Target, a DUF3467 domain-containing protein: MIDPKKINMNELPKKFVDGAIGAYGREFFSFALTSGNTLDSYSSTPRIMKSIALWMMKQIENYEKQFGEIDMSPPKVISPIQASDLDKPGEGKS

Starting nanobody, numbered sequentially along the chain: QVQLQESGGGLVQPGGSLRLSCAASGRTISNDAVSWFRQAPGKEREFVAVAFWLRGRIFYADSVQGRFTVSRDDAKNTVYLQMNSLKPEDTAVYYCAIGEEQGGFAFITYWGQGTQVTVSA

This is the structural model for those sequences.
């Protein structure tokens, strides 16, 4: 089905992933990867999602054996956007 | 335990505005990412907006960019979706969803029951 000679991996766009958001229901996982100001969204089954996670874990294990443990220390907290940039909902009714 | 209650939906004419509210109880939202989703009849649920508050980043779907704005009020433990320049294609049930934000990652776990927005003449 896929013709490998038609896919040039160097011509595929690369996006730097800097974060993600994920959610799930019983039958599907939905997630998106962030890159700067863009999101790319994906859907998968729980089985496929677990397989992706295990594959990633194995790649990370190999990386750490070669280069040492990845530092997962928490970064400094970045202040969130404050709700004061919106008017409050009215308490009373008109 | 954790409950999200959306409000502010309704019927509005094209070009109109609505402000949806999502009040959270049972959990403080200050460290949560917040997302809005919508589902039109016969369609899959789609992403509308997500705010990574700790990282200070807000993402919008292309179809709503420039028209919708997410904000929150920490004192009221409430998230808002301001919807301007509404179009018939914005007609859907809108859901707020929240979950832990950690290091640029959001784990959406809690969902509201949804509020209907209908845009028609």
């Amino acid at each position: 089905m896929i013709d490998p000679k038609k896919i040039n991996m160097n011509e595929l766009p690369k996006k730097f992933v800097d974060g993600a958001i994920g959610a799930y229901g019983r039958e599907f996982f939905s997630f998106a990867l962030t890159s700067g100001n863009t999101l790319d969204s994906y859907s998968s089954t729980p089985r496929i999602m677990k397989s992706i996670a295990l594959w990633m874990m194995k790649q990370i294990e190999n990386y750490e054996k070669q280069f040492g443990e990845i530092d997962m220390s928490p970064p400094k907290v970045i202040s969130p956007i404050q709700a004061s940039d919106l008017d409050k909902p009215g308490e009373g009714k008109s | 335990q954790v409950q999200l209650q959306e409000s502010g939906g309704g019927l509005v004419q094209p070009g109109g505005s609505l402000r949806l509210s999502c009040a959270a109880s049972g959990r403080t939202i200050s460290n949560d990412a917040v997302s809005w989703f919508r589902q039109a009849p016969g369609k899959e649920r789609e992403f509308v907006a997500v705010a990574f508050w700790l990282r200070g980043r807000i993402f919008y779907a292309d179809s709503v960019q420039g028209r919708f704005t997410v904000s929150r009020d920490d004192a009221k433990n409430t998230v808002y979706l301001q919807m301007n320049s509404l179009k018939p294609e914005d007609t859907a049930v809108y859901y707020c969803a929240i979950g832990e934000e950690q290091g640029g990652f959001a784990f959406i776990t809690y969902w509201g029951q949804g509020t209907q927005v209908t845009v028609s003449a």

All structures and binding outcomes described here were computed rather than measured.

## Variant 1: F59S

Following F59S in CDR2, predicted binding was enhanced. Like phenylalanine, serine lay against target T34, N37, T38 and L39, but it also formed a hydrogen bond to the backbone of target G36. The nanobody shifted, bringing its framework F47 onto target I21, S30 and F31 and easing its F52 away from target I21 and T34. The new bond and the repositioning may both have helped. This variant became the current lead.

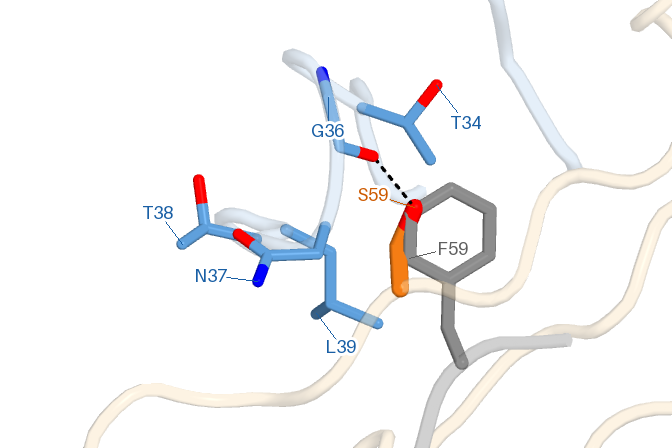
F59S beside target T34, G36, N37, T38 and L39, with the old side chain gray, the new one orange and target residues blue. These views use one predicted model apiece and draw its polar contacts as dashes; only those that persist from model to model count as bonds in the text.

## Variant 2: R55A and G104F

The predicted effect of R55A in CDR2 with G104F in CDR3 was neutral, and neither was retained. Alanine lost the arginine's hydrogen bond to the backbone of target D18, while binder R57 came against that residue. Position 104 kept its main-chain hydrogen bond to target A20, and the added ring found no partner.

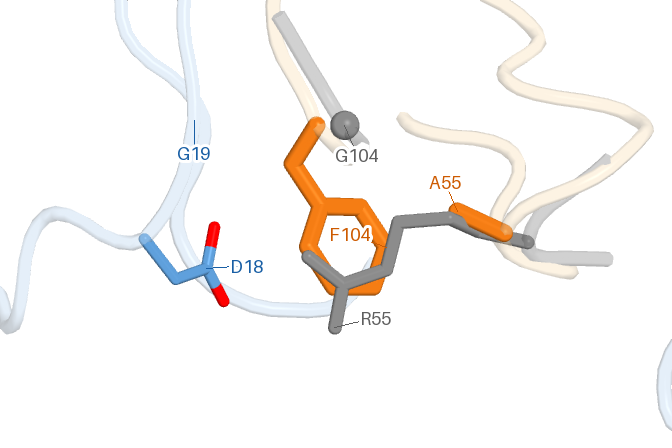
G104F and R55A with target D18 and G19, the old binder superimposed on the new pose.

## Variant 3: F52R

F52R in CDR2 was evaluated, and the prediction was strongly unfavorable. Phenylalanine had only grazed target A20, I21 and T34. Arginine settled against T34, but the nanobody moved, and its F47 left target I21, S30 and F31 for L39. A charged group was probably ill suited to this largely nonpolar patch.

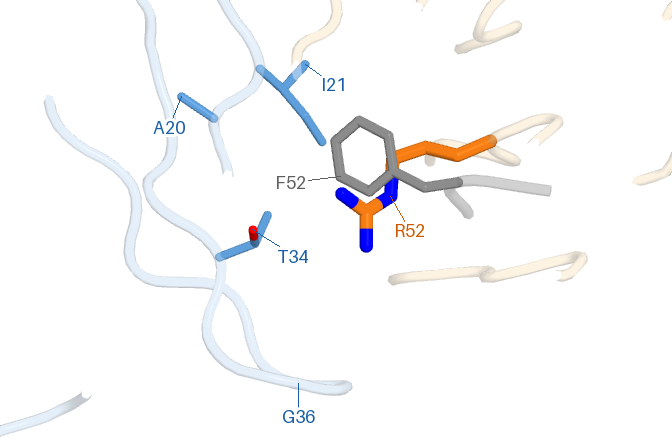
F52R with target A20, I21, T34 and G36.

## Variant 4: I58K

Following I58K in CDR2, modelled binding was essentially unaltered, and isoleucine stayed. Both side chains merely brushed target G36 and N37, which may explain why a charge was tolerated. Binder F107 lost contact with target G22 at no evident cost.

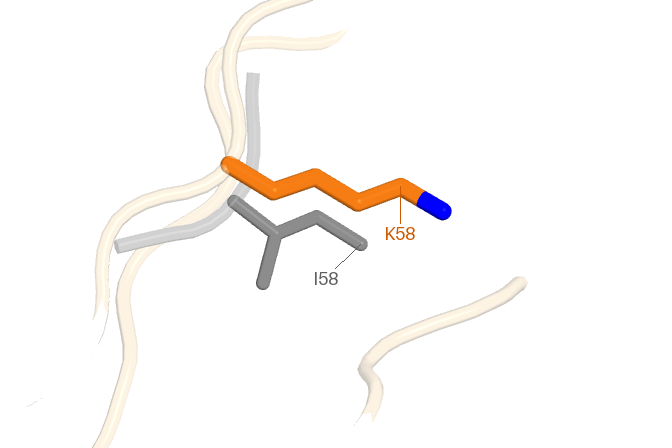
I58K, with no target residue near enough to draw.

## Variant 5: S59L and A106P

The computed effect of S59L in CDR2 with A106P in CDR3 was severely detrimental, and the nanobody could not be placed reliably. Leucine lacks the hydroxyl through which serine bonded to target G36. Proline lacks an amide hydrogen, so it could not be expected to reproduce the main-chain pairing of binder A106 with target A20 and G22. Either substitution could have been responsible.

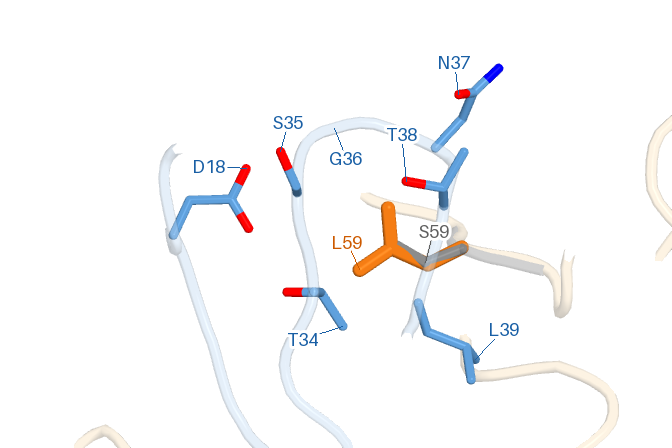
S59L overlaid on the earlier pose, with target D18 and T34 through L39.

## Variant 6: G103R and I108V

G103R and I108V in CDR3 were evaluated together, and the prediction was favorable. Glycine had made no persistent contact, whereas the long arginine side chain reached the backbone of target M72 with a hydrogen bond. Valine preserved isoleucine's packing against target I21 and A23 and its main-chain bond to target G22. The added bond offered a plausible explanation, but neither substitution was tested alone. Both entered the current lead.

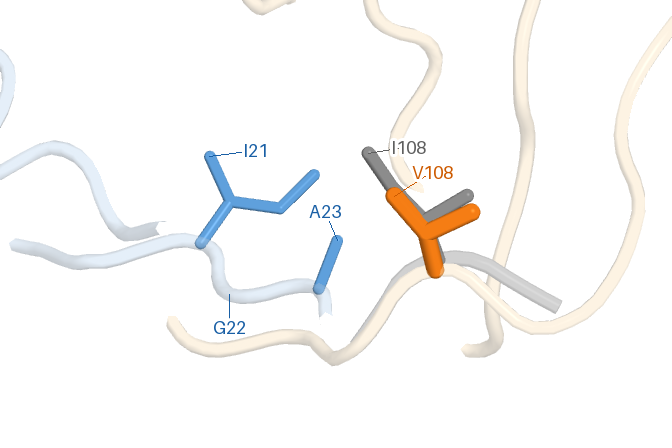
I108V with target I21, G22 and A23.

## Variant 7: V108G

Following V108G in CDR3, predicted binding was greatly reduced. The main-chain bond to target G22 survived, but nonpolar contact with target I21 and A23 disappeared. New contacts from binder E44, F47 and V50 did not compensate. Backbone pairing here apparently needed a side chain to cover the target strand, and glycine may also have loosened the loop.

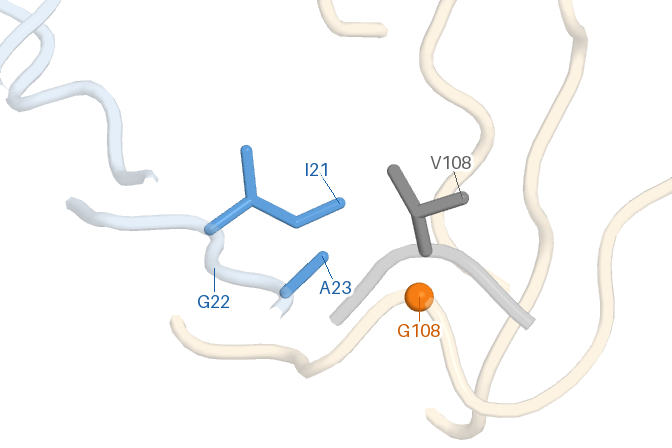
V108G with target I21, G22 and A23.

## Variant 8: S59F

The effect of the CDR2 reversion S59F on modelled binding was strongly detrimental. Phenylalanine touched target T34, N37, T38 and L39, as serine had, but made no hydrogen bond to G36. Binder Y60 also lost its main-chain bond to target N37, and binder R55 its bond to target D18. The bulky ring seemed to keep neighboring polar groups from their partners.

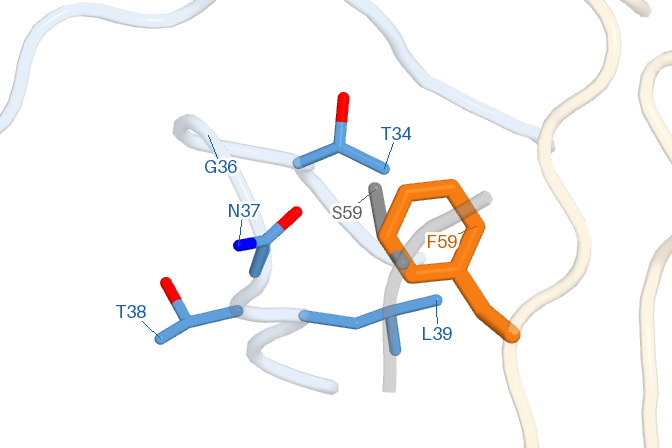
S59F with target T34 and G36 through L39.

## Variant 9: F52W

On evaluation, F52W in CDR2 was predicted to be unfavorable. Phenylalanine had rested on target A20, and tryptophan extended to I21 and T34 as well, while binder F47 and V50 gained contact with target L39. These added contacts did not explain the decline.

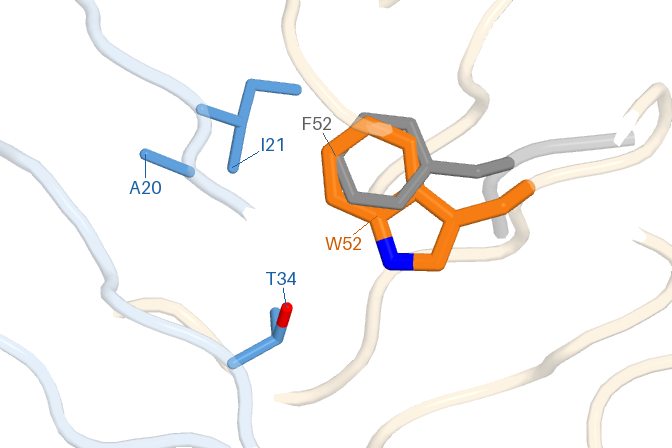
F52W with target A20, I21 and T34.

## Variant 10: S59G

Following S59G in CDR2, computed binding fell sharply. Glycine lost the hydrogen bond to target G36 and only skimmed target N37 and L39, and binder Y60 no longer paired with their backbones. Small size alone was therefore insufficient; the serine hydroxyl appeared to help anchor this whole segment.

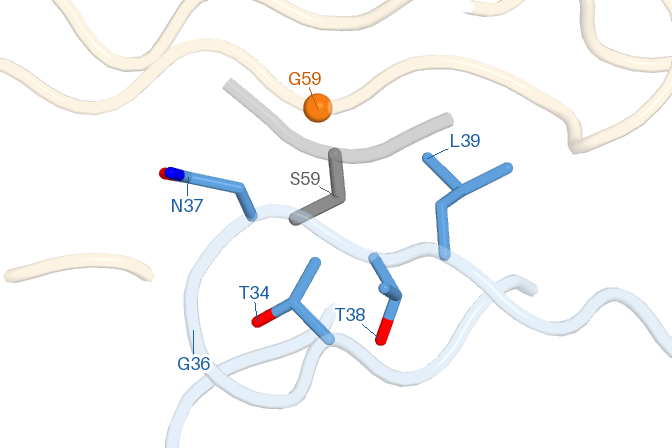
S59G with target T34 and G36 through L39.

## Variant 11: F52S

The predicted effect of F52S in CDR2 was detrimental. The short, polar serine gave up the ring's contact with target A20 and made no lasting replacement. With no other contacts changed, the result suggested that even this modest nonpolar contact was useful.

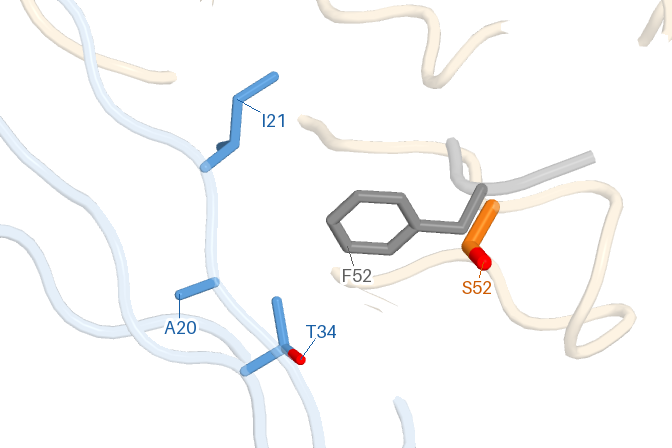
F52S with target A20, I21 and T34.

## Variant 12: S59V

S59V in CDR2 was assessed, and the prediction was highly unfavorable. Of serine's partners, valine kept only target L39. Binder F47 withdrew from target S30, F31 and A32, and a new hydrogen bond from binder R57 to target G36 did not rescue the variant. A branched, nonpolar side chain seemed a poor match for the target loop.

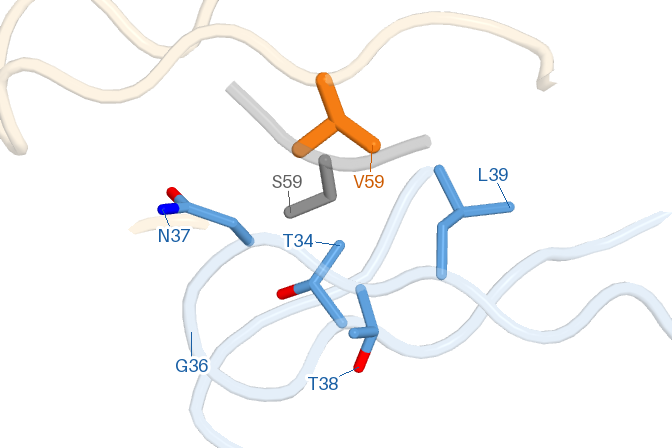
S59V with target T34 and G36 through L39.

## Variant 13: F52V and A106G

Following F52V in CDR2 and A106G in CDR3, predicted binding was reduced. Valine did not maintain the ring's contact with target A20. Glycine retained the main-chain bonds to target A20 and G22 but lost alanine's packing against target I21, from which binder V108 also parted. Both substitutions removed nonpolar surface, and their contributions could not be separated.

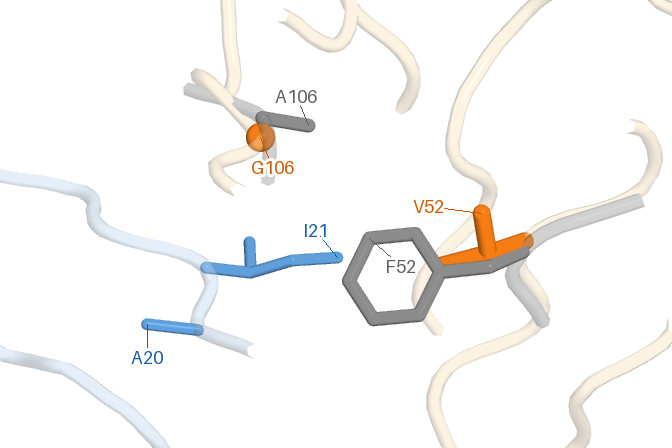
A106G and F52V with target A20 and I21, the old binder superimposed on the new pose.

## Variant 14: R55F

The effect of R55F in CDR2 on computed binding was neutral, and arginine remained. A hydrogen bond to the backbone of target D18 gave way to packing against the same residue. Together with the earlier variant containing R55A, this suggested that the bond was dispensable.

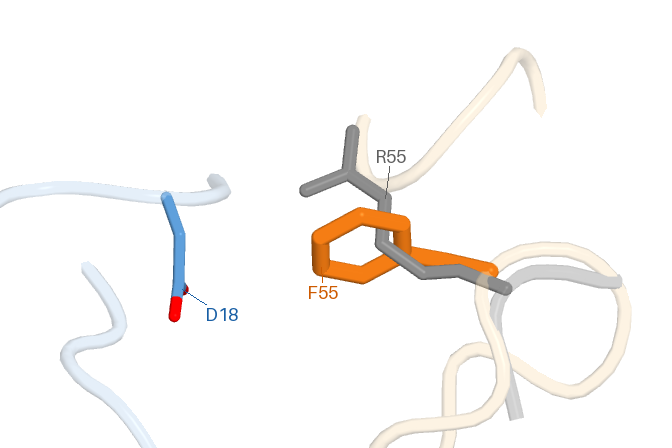
R55F with target D18, the old binder superimposed on the new pose.

## Variant 15: S59E

S59E in CDR2 was evaluated, and the prediction was strongly unfavorable. No dependable binding arrangement emerged, so glutamate's contacts were unknown. Its length and charge were probably hard to accommodate where serine had bonded to the backbone of target G36.

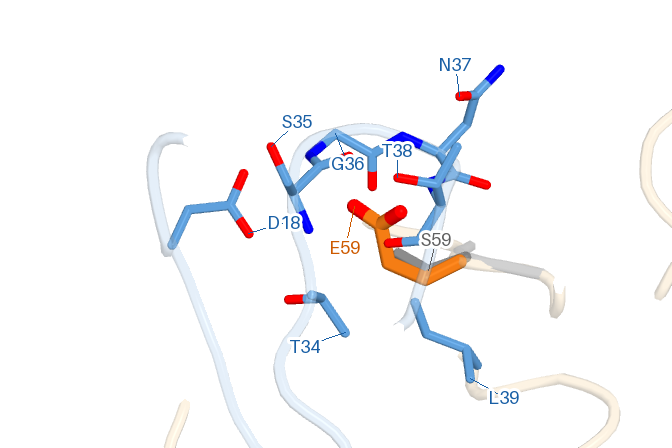
S59E overlaid on the earlier pose, with target D18 and T34 through L39.

## Variant 16: G104A and F105G

Following G104A and F105G in CDR3, modelled binding was reduced. Alanine kept the main-chain bond to target A20, but removing the F105 ring left only a trace of its packing against target G19 and A20. Binder F52 also lost target A20. Since position 104 had accepted phenylalanine in an earlier pair, the missing ring was the likelier cause, although it was not isolated.

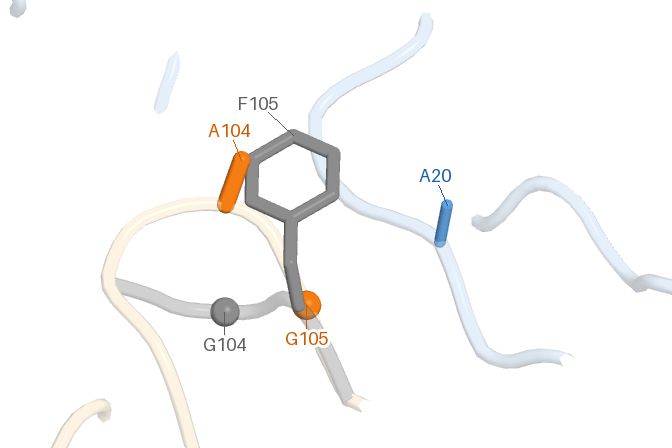
G104A and F105G with target A20, the old binder superimposed on the new pose.

## Variant 17: F107W

The predicted effect of F107W in CDR3 was favorable. Phenylalanine had contacted only target G22, whereas tryptophan spread across G22, A23, Y24 and F29. Because glycine has no side chain, the strand at target G22 probably left room for the broad indole to lie close and reach the aromatic residues beyond. F107W joined the current lead.

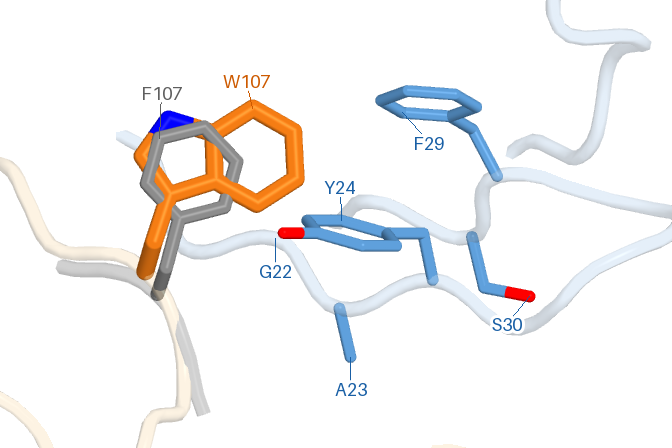
F107W with target G22, A23, Y24, F29 and S30.

## Variant 18: T28N

T28N in CDR1 was assessed, and the prediction was neutral, so it was not adopted. Neither threonine nor asparagine engaged the target consistently. Binder R55 and R103 lost their packing against target D18 and P75, respectively, without apparent penalty.

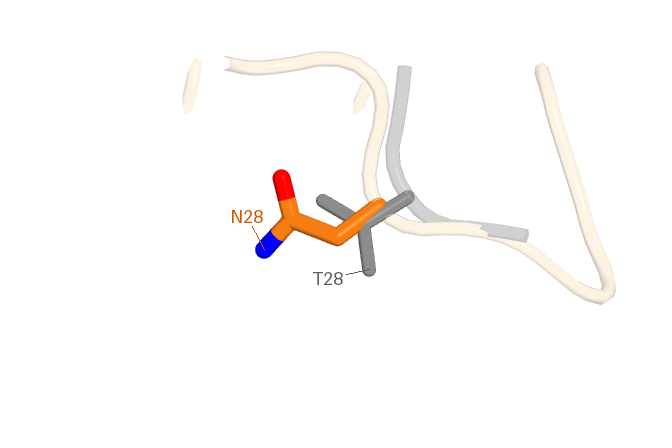
T28N, with no target residue near enough to draw.

## Variant 19: S59D and W107Y

Following S59D in CDR2 and W107Y in CDR3, predicted binding was greatly reduced, and no reliable complex was obtained. Charged aspartate cannot donate a hydrogen bond as serine presumably did to target G36, and tyrosine offers less surface than tryptophan for target Y24 and F29. Earlier results cast suspicion on S59D, but W107Y may have contributed.

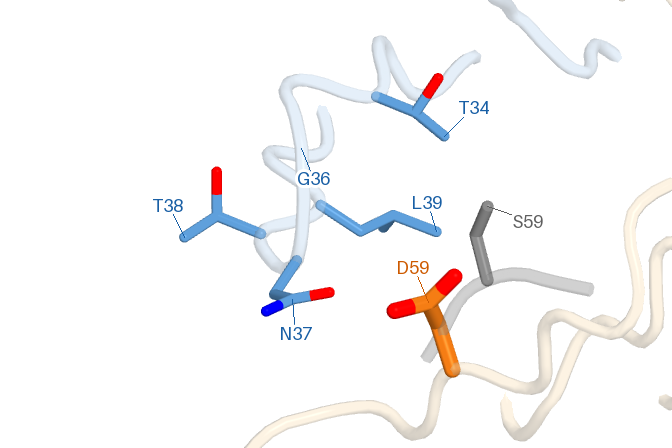
S59D with target T34 and G36 through L39.

## The resulting design and the target's preferences

The best design carried F59S, G103R, F107W and I108V. It was predicted to bind far better than the starting nanobody, with moderate confidence in the modelled interface.

Final sequence: QVQLQESGGGLVQPGGSLRLSCAASGRTISNDAVSWFRQAPGKEREFVAVAFWLRGRISYADSVQGRFTVSRDDAKNTVYLQMNSLKPEDTAVYYCAIGEEQRGFAWVTYWGQGTQVTVSA

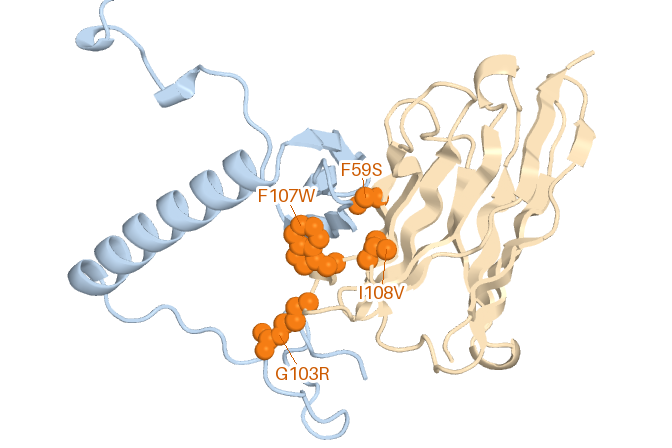
The final complex, with the target pale blue, the binder pale orange and side chains that differ from the start as orange spheres.

The predictions favored backbone pairing supported by well-fitted side chains. In CDR3, binder G104, A106 and V108 paired with the target strand at A20 and G22. Nonpolar cover around these bonds appeared important: a ring at binder position 105, alanine at 106, valine or isoleucine at 108, and tryptophan at 107 reaching target Y24 and F29.

In CDR2, the predictions favored serine at 59, small, uncharged and able to bond to target G36, while binder Y60 paired with target N37 and L39. Phenylalanine suited binder position 52 better than any replacement tried, and framework F47 supplied further packing. Binder positions 28, 55 and 58 tolerated the changes tested.

The predictions argued against bulky, branched or acidic residues, or glycine, at binder position 59, against arginine at 52, and against glycine at 108. On the less certain evidence of paired substitutions, they also discouraged proline at 106 and removal of the side chains at 105 and 106.